Biochemist: The target is a type II toxin-antitoxin system RelE/ParE family toxin from Bacteroidota.
Target sequence: MADYAFLFVPIAANEYEEAFRWYEEKSVIAADGFIVAVQEAVNAVCTHPERYRNTYKNLRELTLKKYPFNLIYYIDELNKLIIIVSIYHHKRNPRRKYTKKR
Starting nanobody, numbered straight along the chain: QVKLEESGGGSVQTGGSLRLTCAASGRTRTIFAMGWFRQAPGKEREFVSGISLAGGSTGYADSVKGRFTISRDNAKNTVDLQMNSLKPEDTAIYYCAAKRSPVGGWPAESFDYWGQGTQVTVSS

Computed backbone of the complex, before any changes:
Amino acid sequence: MADYAFLFVPIAANEYEEAFRWYEEKSVIAADGFIVAVQEAVNAVCTHPERYRNTYKNLRELTLKKYPFNLIYYIDELNKLIIIVSIYHHKRNPRRKYTKKR
Amino acid sequence: QVKLEESGGGSVQTGGSLRLTCAASGRTRTIFAMGWFRQAPGKEREFVSGISLAGGSTGYADSVKGRFTISRDNAKNTVDLQMNSLKPEDTAIYYCAAKRSPVGGWPAESFDYWGQGTQVTVSS
């Protein structure tokens, strides 16, 4: 059972939806697997928020199982929230996954 | 692509209990959260309770906290709302809803799928 709740910022929610639609056009099985991979990653970070590597300022990230995306997040300790800021494809410009801070 | 079916509604006296069940079918693996809304005559639909299928979070409207408990059963693809200490003001049509968007919170507009509703009537 996870101790933290989670929140996707609007850009992360859009990235999730875009990736889902892309997989759905190609394969229902791949699309369903993507959703499950995201759910497993969210469960993992909500259960063990500090387990995954800190890669840029207060941001942490982990790779989805079997999908070329990273889930990027930070921890709001006061509210016991995991703030998911991106579902980022490995082959996109790495600078872009942090551009919201610019 | 997702169908939601409510059951368990009915009539009960003040102080009584009811258990609502929402059964999901179809592409249920795409659901991030499920919840209950209600609508009384002449009022807008309001959030009652919700549960995330990822992360384990639950939410409750202030008016039902301590009296209602939401739970899920992954094996049955169901979400239940146990309603205790019912009051006449709980009288409404209760709607099950589900969302595929990970957008946080429980605004009605974020829910993609809706059941047909089940009537709950609480008499004095």
């Amino acid at each position: 059972m996870a101790d933290y709740a989670f929140l996707f910022v609007p850009i992360a929610a859009n990235e999730y939806e875009e990736a889902f639609r892309w997989y759905e056009e190609k394969s229902v099985i791949a699309a369903d697997g993507f959703i499950v991979a995201v759910q497993e990653a969210v469960n993992a970070v909500c259960t063990h928020p500090e387990r995954y590597r800190n890669t840029y300022k207060n941001l942490r990230e982990l790779t989805l199982k079997k999908y070329p995306f990273n889930l990027i997040y930070y921890i709001d300790e006061l509210n016991k929230l995991i703030i998911i800021v991106s579902i980022y494809h490995h082959k996109r410009n790495p600078r872009r996954k942090y551009t919201k801070k610019r | 692509q997702v169908k939601l079916e409510e059951s368990g509604g009915g009539s009960v006296q003040t102080g009584g209990s009811l258990r609502l069940t929402c059964a999901a079918s179809g592409r249920t693996r795409t659901i991030f959260a499920m919840g209950w809304f209600r609508q009384a005559p002449g009022k807008e639909r309001e959030f009652v309770s919700g549960i995330s299928l990822a992360g384990g979070s639950t939410g409750y409207a202030d008016s039902v906290k301590g009296r209602f408990t939401i739970s899920r059963d992954n094996a049955k693809n169901t979400v239940d709302l146990q309603m205790n200490s019912l009051k006449p003001e709980d009288t409404a049509i209760y709607y099950c809803a589900a969302k595929r968007s990970p957008v946080g919170g429980w605004p009605a507009e974020s829910f993609d799928y809706w059941g047909q509703g089940t009537q709950v009537t609480v008499s004095s």
Everything said here about structure and binding is inferred by computation, not observed in an experiment. The starting design is the current lead. Claim: the F32Y+S57D variant, with one mutation in CDR1 and one in CDR2, is a better binder than the current lead. Agree or disagree?

Structural biologist: Disagree; it is predicted to bind worse, so the starting design stays the lead. In that design, the binder's F32 packs against the target's F6, Y16, V38 and Q39, while S57 only grazes A5 and F6. The model can't place the variant reliably, so its new contacts are unknown. A likely reason is that both mutations bring polarity, and D57 a full charge, to a mostly greasy patch.

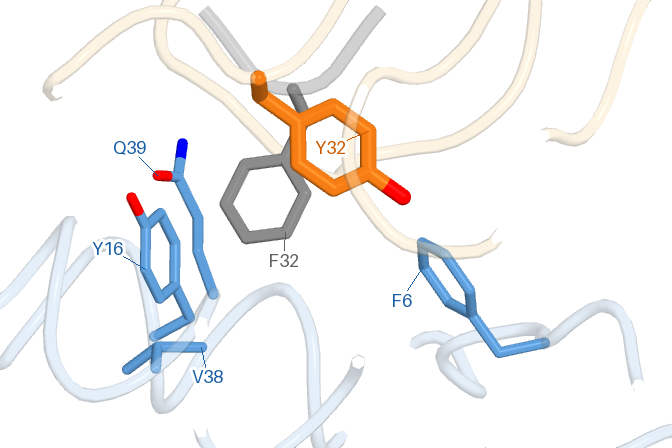
Close-up of F32Y, with the old side chain in gray, the new one in orange and the target's F6, Y16, V38 and Q39 in blue. Only one of the repeated predictions is pictured each time, with dashes for its possible hydrogen bonds; the text follows the consensus of the predictions, so the two can differ.

Biochemist: Next is R29I+S57T, again pairing CDR1 with CDR2. Up, down or flat: how does this variant affect binding?

Structural biologist: Down, and by a large margin in the predictions; the lead is unchanged. The binder's R29 packs on the target's V36, and its backbone hydrogen-bonds to Q39. S57 makes only its light touch on A5 and F6. No trustworthy placement emerges for the variant. The old contacts don't explain so large a drop: isoleucine gives up arginine's positive charge, but could in principle still pack on V36.

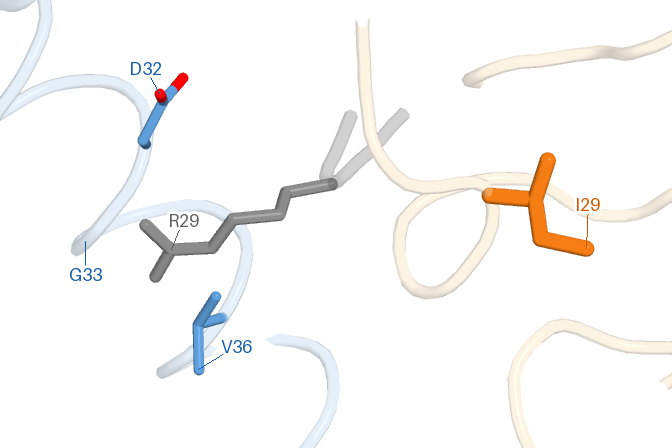
Close-up of R29I, the variant laid onto the earlier design's pose, with the target's D32, G33 and V36.

Biochemist: Does I31Q+P102W, one mutation in CDR1 and one in CDR3, impair binding to the target?

Structural biologist: Yes, binding is predicted to be badly impaired, and the starting design remains the lead. I31 reaches the target's Q39 through its backbone, a bond that doesn't depend directly on the side chain. P102 packs on the target's F8 and Y16. The variant's pose is too uncertain to read. Tryptophan is much larger than proline, so it may not fit the space P102 fills, but the two mutations aren't separated here.

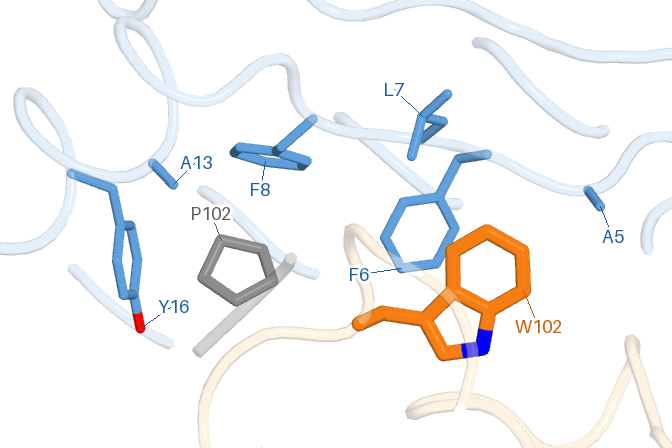
Close-up of P102W, the variant laid onto the earlier design's pose, with the target's A5, F6, L7, F8, A13 and Y16.

Biochemist: Now T30N in CDR1 plus A54S in CDR2. What is the expected binding outcome relative to the current lead?

Structural biologist: Likely much worse than the lead, which is kept. T30 packs on the target's I35, and A54 lightly touches F6, Q39, V42 and N43. Once more, the model offers no dependable arrangement for the mutated pair. Asparagine is more polar than threonine, which may suit the greasy I35 less well, though A54S could also contribute.

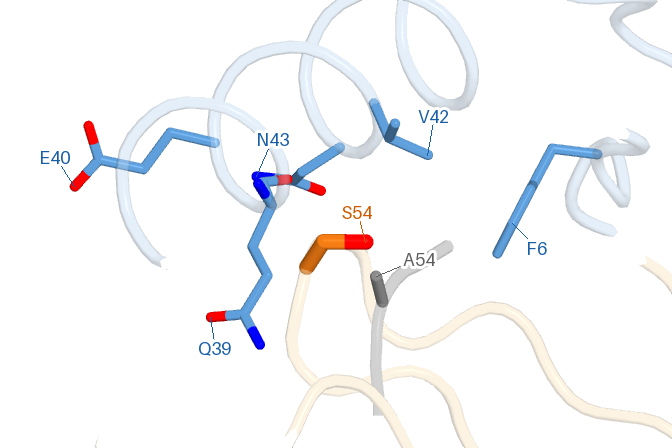
Close-up of A54S, with the target's F6, Q39, E40, V42 and N43.

Biochemist: Were the binder to carry S52L+S57R+V103L, two mutations in CDR2 and one in CDR3, how would it fare against the current lead?

Structural biologist: Likely better, so this variant becomes the new lead. S52 and V103 had only grazed the target, at F6 and A13. Now L52 packs on F6, Q39 and V42, and L103 on P10 and A13. R57's side chain hydrogen-bonds to the backbone of Y4 and to N43, and packs on N43 and C46.

The whole pose shifts too. The salt bridge to the target's D32 passes from R27 to R29, T30 loses I35 while A54 gains it, and G55's backbone bond moves from N43 to Q39. The larger side chains probably help by covering more of the target, but the three mutations can't be ranked.

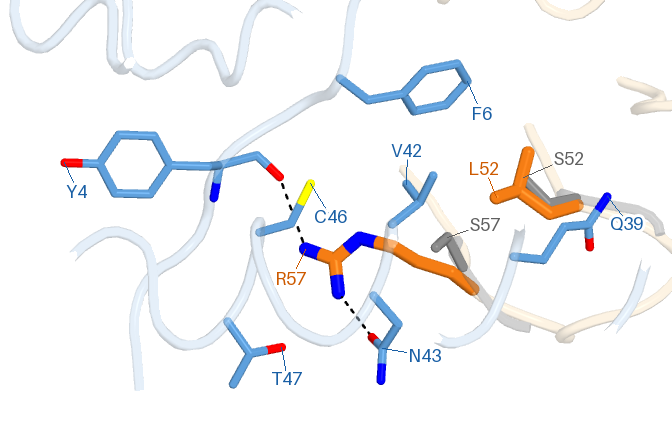
Close-up of S57R and S52L, the old binder laid onto the new pose, with the target's Y4, F6, Q39, V42, N43, C46 and T47.

Biochemist: Claim: adding G55F+R57N, both in CDR2, gives a better binder than the current lead. Agree or disagree?

Structural biologist: Disagree; it is predicted to bind far worse, and the lead stands. G55 gives the target's Q39 a backbone hydrogen bond, while R57 holds Y4's backbone and N43 and packs on C46. The mutated loop can't be placed with confidence. Asparagine is shorter than arginine and probably can't cover the same ground, but the bulky F55 arrives with it, so the blame can't be divided.

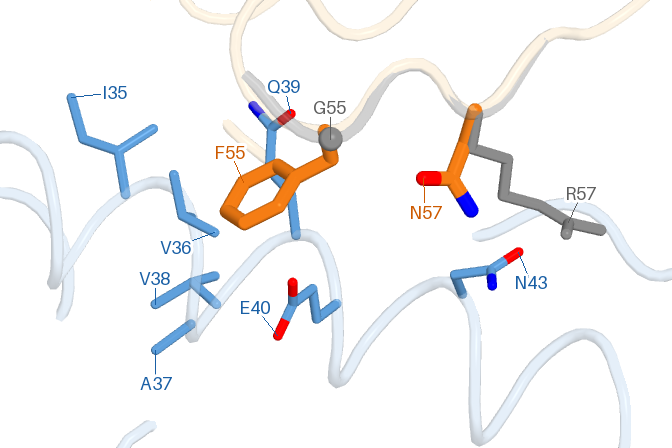
Close-up of R57N and G55F, the variant laid onto the earlier design's pose, with the target's I35, V36, A37, V38, Q39, E40 and N43.

Biochemist: T30R in CDR1 and A54S in CDR2 come next. Up, down or flat?

Structural biologist: Up, by prediction, and the variant becomes the lead. T30 had no steady contact in the shifted pose. R30 forms salt bridges with the target's E17 and E24 and packs on F20, despite sitting near the like-charged R21. S54 keeps what A54 had: packing on I35, V36 and Q39, and a backbone bond to Q39. The new charge pairing is the likelier source of the gain, though the mutations were made together.

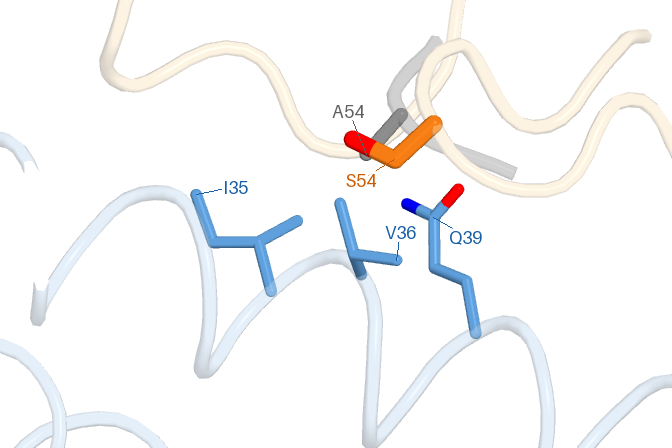
Close-up of A54S, with the target's I35, V36 and Q39.

Biochemist: Does G55L+L103I, in CDR2 and CDR3, impair binding?

Structural biologist: No; binding is predicted to stay about level, and the existing lead is retained. L55 keeps the backbone bond to the target's Q39 and adds packing on Q39, E40 and N43, while S54 loses its packing on Q39. I103 still packs on P10 and A13, as L103 does. Isoleucine and leucine are similar in size and greasiness, which fits the unchanged contacts there.

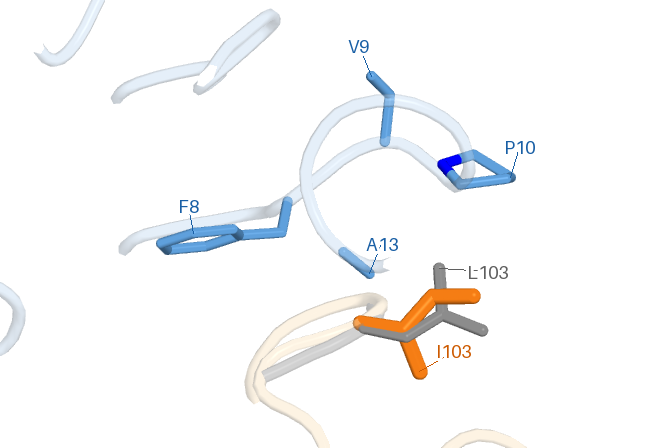
Close-up of L103I, with the target's F8, V9, P10 and A13.

Biochemist: What is the expected outcome for R57Q+P102Q+L103V, one mutation in CDR2 and two in CDR3?

Structural biologist: Likely far worse than the lead, which doesn't change. In the lead, R57 bonds to the target's Y4 backbone, N43 and T47, and packs on N43 and C46. P102 packs on F8, A13 and Y16, and L103 on P10 and A13. None of the replacements has a reliable modelled position. Q102 puts a polar side chain against a largely greasy surface, a plausible cost, but all three positions touch the target and any could matter.

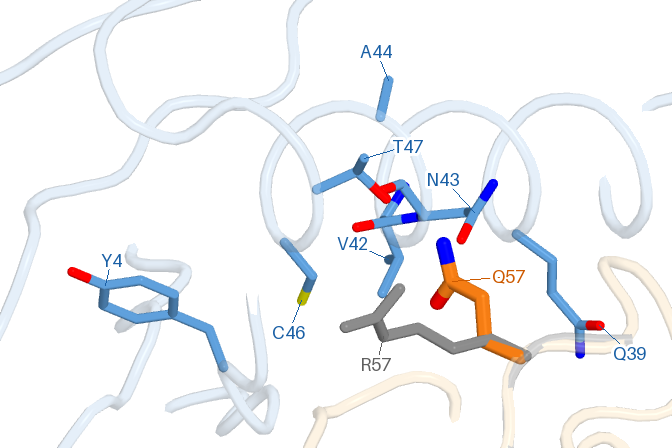
Close-up of R57Q, the variant laid onto the earlier design's pose, with the target's Y4, Q39, V42, N43, A44, C46 and T47.

Biochemist: Were the binder to carry L52S+G55A+R57S, all in CDR2, how would it fare?

Structural biologist: Likely much worse than the current lead, which is kept. Two of these mutations restore the starting residues, S52 and S57. At stake are L52's packing on the target's F6 and Q39, G55's backbone bond to Q39, and R57's hold on Y4, N43, C46 and T47. The model gives no firm pose to show what survives. Serine is much smaller than leucine or arginine, so lost coverage is the natural inference, with G55A's share unknown.

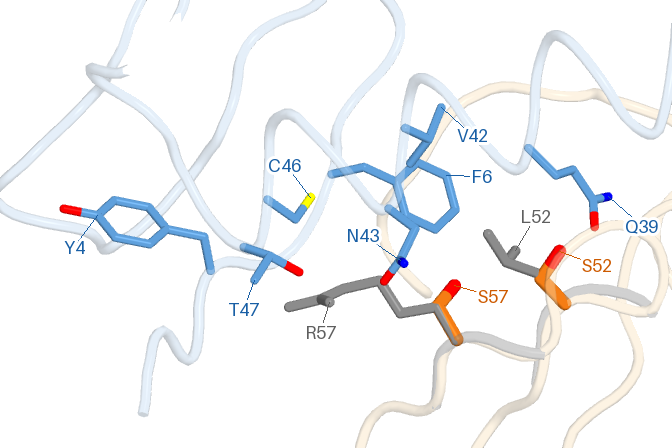
Close-up of R57S and L52S, the variant laid onto the earlier design's pose, with the target's Y4, F6, Q39, V42, N43, C46 and T47.

Biochemist: Claim: L52S+L103V, in CDR2 and CDR3, makes a better binder than the current lead. Agree or disagree?

Structural biologist: Disagree; it is expected to bind far worse, so nothing is carried forward. Both mutations return to starting residues, this time with R57 left in place. L52 packs on the target's F6 and Q39, and L103 on P10 and A13. The variant's own contacts can't be read with confidence. Both replacements are smaller, and serine is also polar, so the greasy contacts probably weaken. Which loss matters more is unresolved.

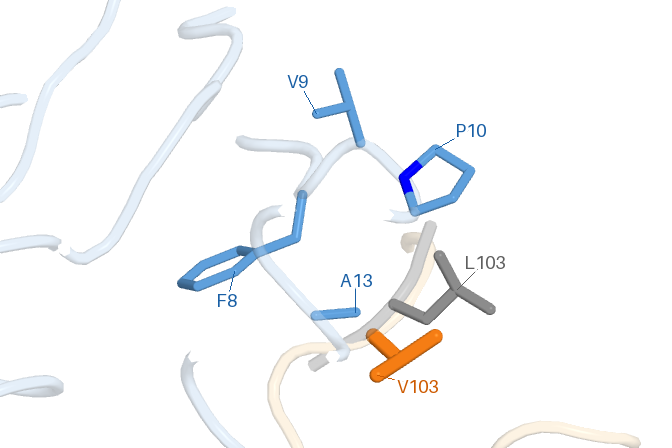
Close-up of L103V, with the target's F8, V9, P10 and A13.

Biochemist: Up, down or flat for R30K+L52V+G104I, which touches all three CDRs?

Structural biologist: Down, steeply, in the predictions; the lead holds. R30 pairs with the target's E17 and E24 and packs on F20, L52 packs on F6 and Q39, and G104 shares a backbone-to-backbone hydrogen bond with F8. The modelled complex is too unsure to show which of these remain. Lysine keeps the positive charge and valine stays greasy, so the bulk added at G104 is a reasonable suspect, but not a proven one.

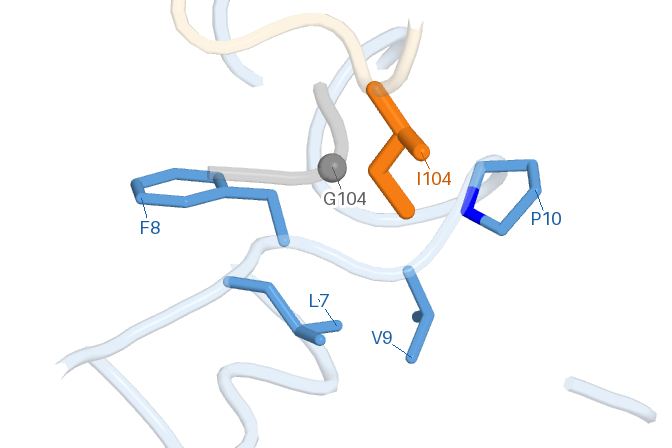
Close-up of G104I, with the target's L7, F8, V9 and P10.

Biochemist: Does R30L+L53V, in CDR1 and CDR2, impair binding?

Structural biologist: Yes, severely, according to the predictions, and the lead is unchanged. Here the new contacts can be read. L30 only brushes the target's F20 and E24, and the salt bridges to E17 and E24 are gone. V53 keeps L53's backbone bond to Q39. Leucine can't replace arginine's charge beside two acidic residues, which probably accounts for much of the loss, although L53V isn't tested alone.

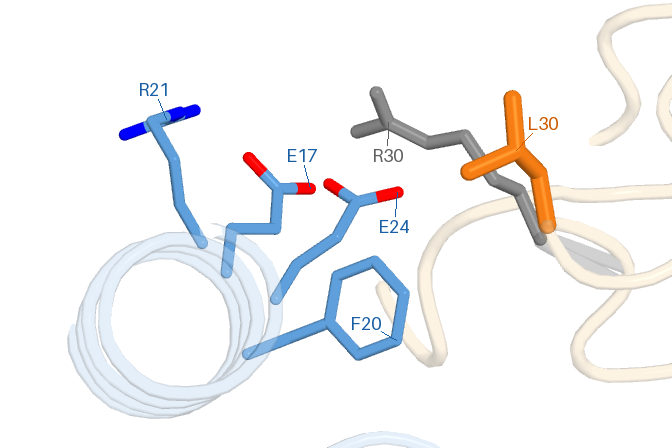
Close-up of R30L, with the target's E17, F20, R21 and E24.

Biochemist: What is the expected outcome for F32L+R100K, in CDR1 and CDR3?

Structural biologist: Likely far worse than the current lead, which remains in place. F32 packs on the target's F6, Y16 and Q39, with a backbone bond to Q39. R100 merely skims Y16 and E17, and R100K preserves its charge. The variant has no settled pose. Leucine is greasy but lacks phenylalanine's aromatic ring, which may be what this spot misses. F32Y kept a ring but added a polar group, and it also came out worse in its pairing.

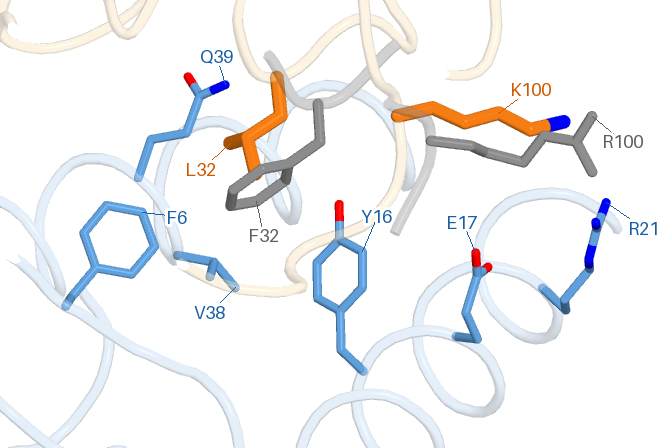
Close-up of F32L and R100K, with the target's F6, Y16, E17, R21, V38 and Q39.

Biochemist: Were the binder to carry R100E+G104L+G105V, all in CDR3, how would it fare?

Structural biologist: Likely much worse than the lead, which stays. Locally, little seems lost: E100 skims the target's Y16 and R21, L104 keeps the backbone bond to F8, and V105 now packs on F6, as does R57. Elsewhere, K65 in the framework loses its salt bridge with D3, and W106 its packing on F6. Bulk in place of two glycines may disturb the loop, but these contacts don't fully explain so large a drop.

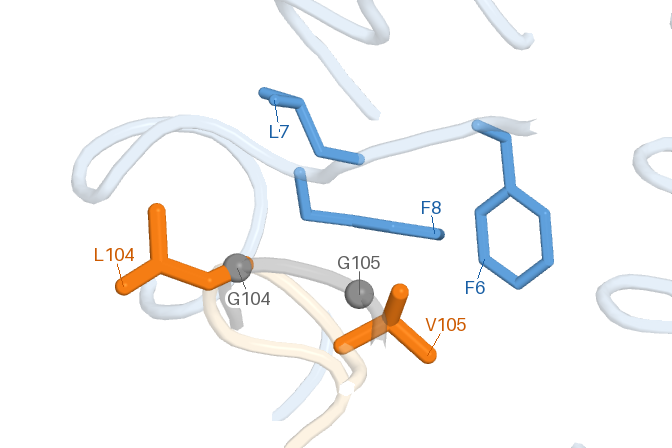
Close-up of G104L and G105V, with the target's F6, L7 and F8.

Biochemist: Claim: R100E+S110D, both in CDR3, gives a better binder than the current lead. Agree or disagree?

Structural biologist: Agree; it is predicted to bind better and becomes the lead. Yet neither E100 nor D110 makes a steady contact with the target, and S110 made none before. The one listed gain is F32 packing on the target's F8 as well. The contacts don't really explain the improvement. R100E also appeared in the previous, much weaker variant, which points suspicion at the glycine replacements there, unless S110D is compensating here.

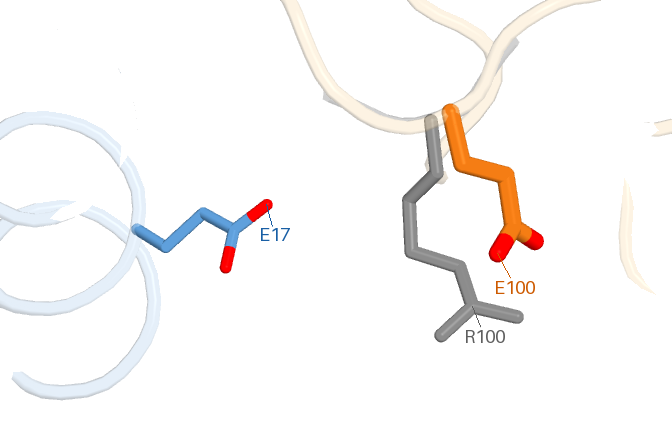
Close-up of R100E, with the target's E17.

Biochemist: Which design finishes as the overall best, and how does it hold the target?

Structural biologist: The last variant does. It is predicted to be far better than the starting design, with a confidently modelled interface.
Final design: QVKLEESGGGSVQTGGSLRLTCAASGRTRRIFAMGWFRQAPGKEREFVSGILLSGGRTGYADSVKGRFTISRDNAKNTVDLQMNSLKPEDTAIYYCAAKESPLGGWPAEDFDYWGQGTQVTVSS
R29 and R30 pair with the target's D32 and E24, K65 with D3, and S101 hydrogen-bonds to E17. F32, L52, P102, L103 and W106 cover greasy ground, while R57 secures the Y4 backbone, N43 and T47.

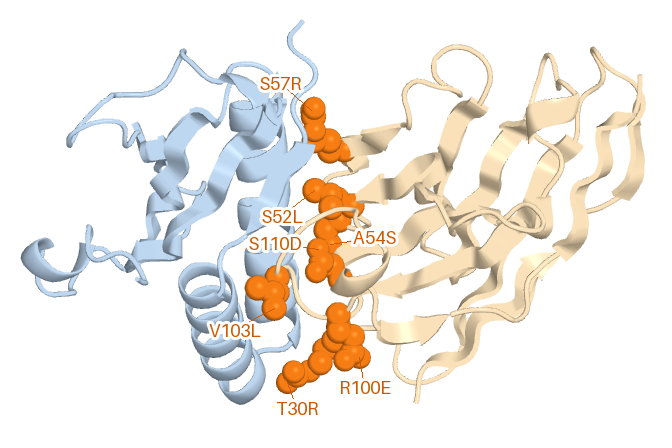
The whole final complex, with the target in pale blue, the binder in pale orange and the side chains that differ from the start as orange spheres.

Biochemist: What does this target want from a binder?

Structural biologist: The predictions favor positive charge facing its acidic helix residues. Arginine at 30 is the clearest case; leucine there loses the salt bridges, and lysine is untested on its own. At 57, they favor a long side chain that both hydrogen-bonds and packs. Arginine fits, while asparagine, glutamine and serine appear only in variants that fare far worse.

For the greasy patches, they favor phenylalanine at 32, leucine at 52, proline at 102, and leucine or isoleucine at 103. Polar or smaller replacements at these positions accompany losses, always alongside other mutations. Glycine looks safest at 104, where both bulkier residues sit in much weaker variants. Position 55 is less clear: leucine is tolerated in one pairing, while phenylalanine and alanine appear in poor combinations. Acidic residues at 100 and 110 help as a pair, for reasons the contacts leave open.

What to avoid, then, is giving up arginine's charge at 30, trimming the side chains at 52 and 57, or adding polarity where the binder meets the target's F6, F8, P10 and A13.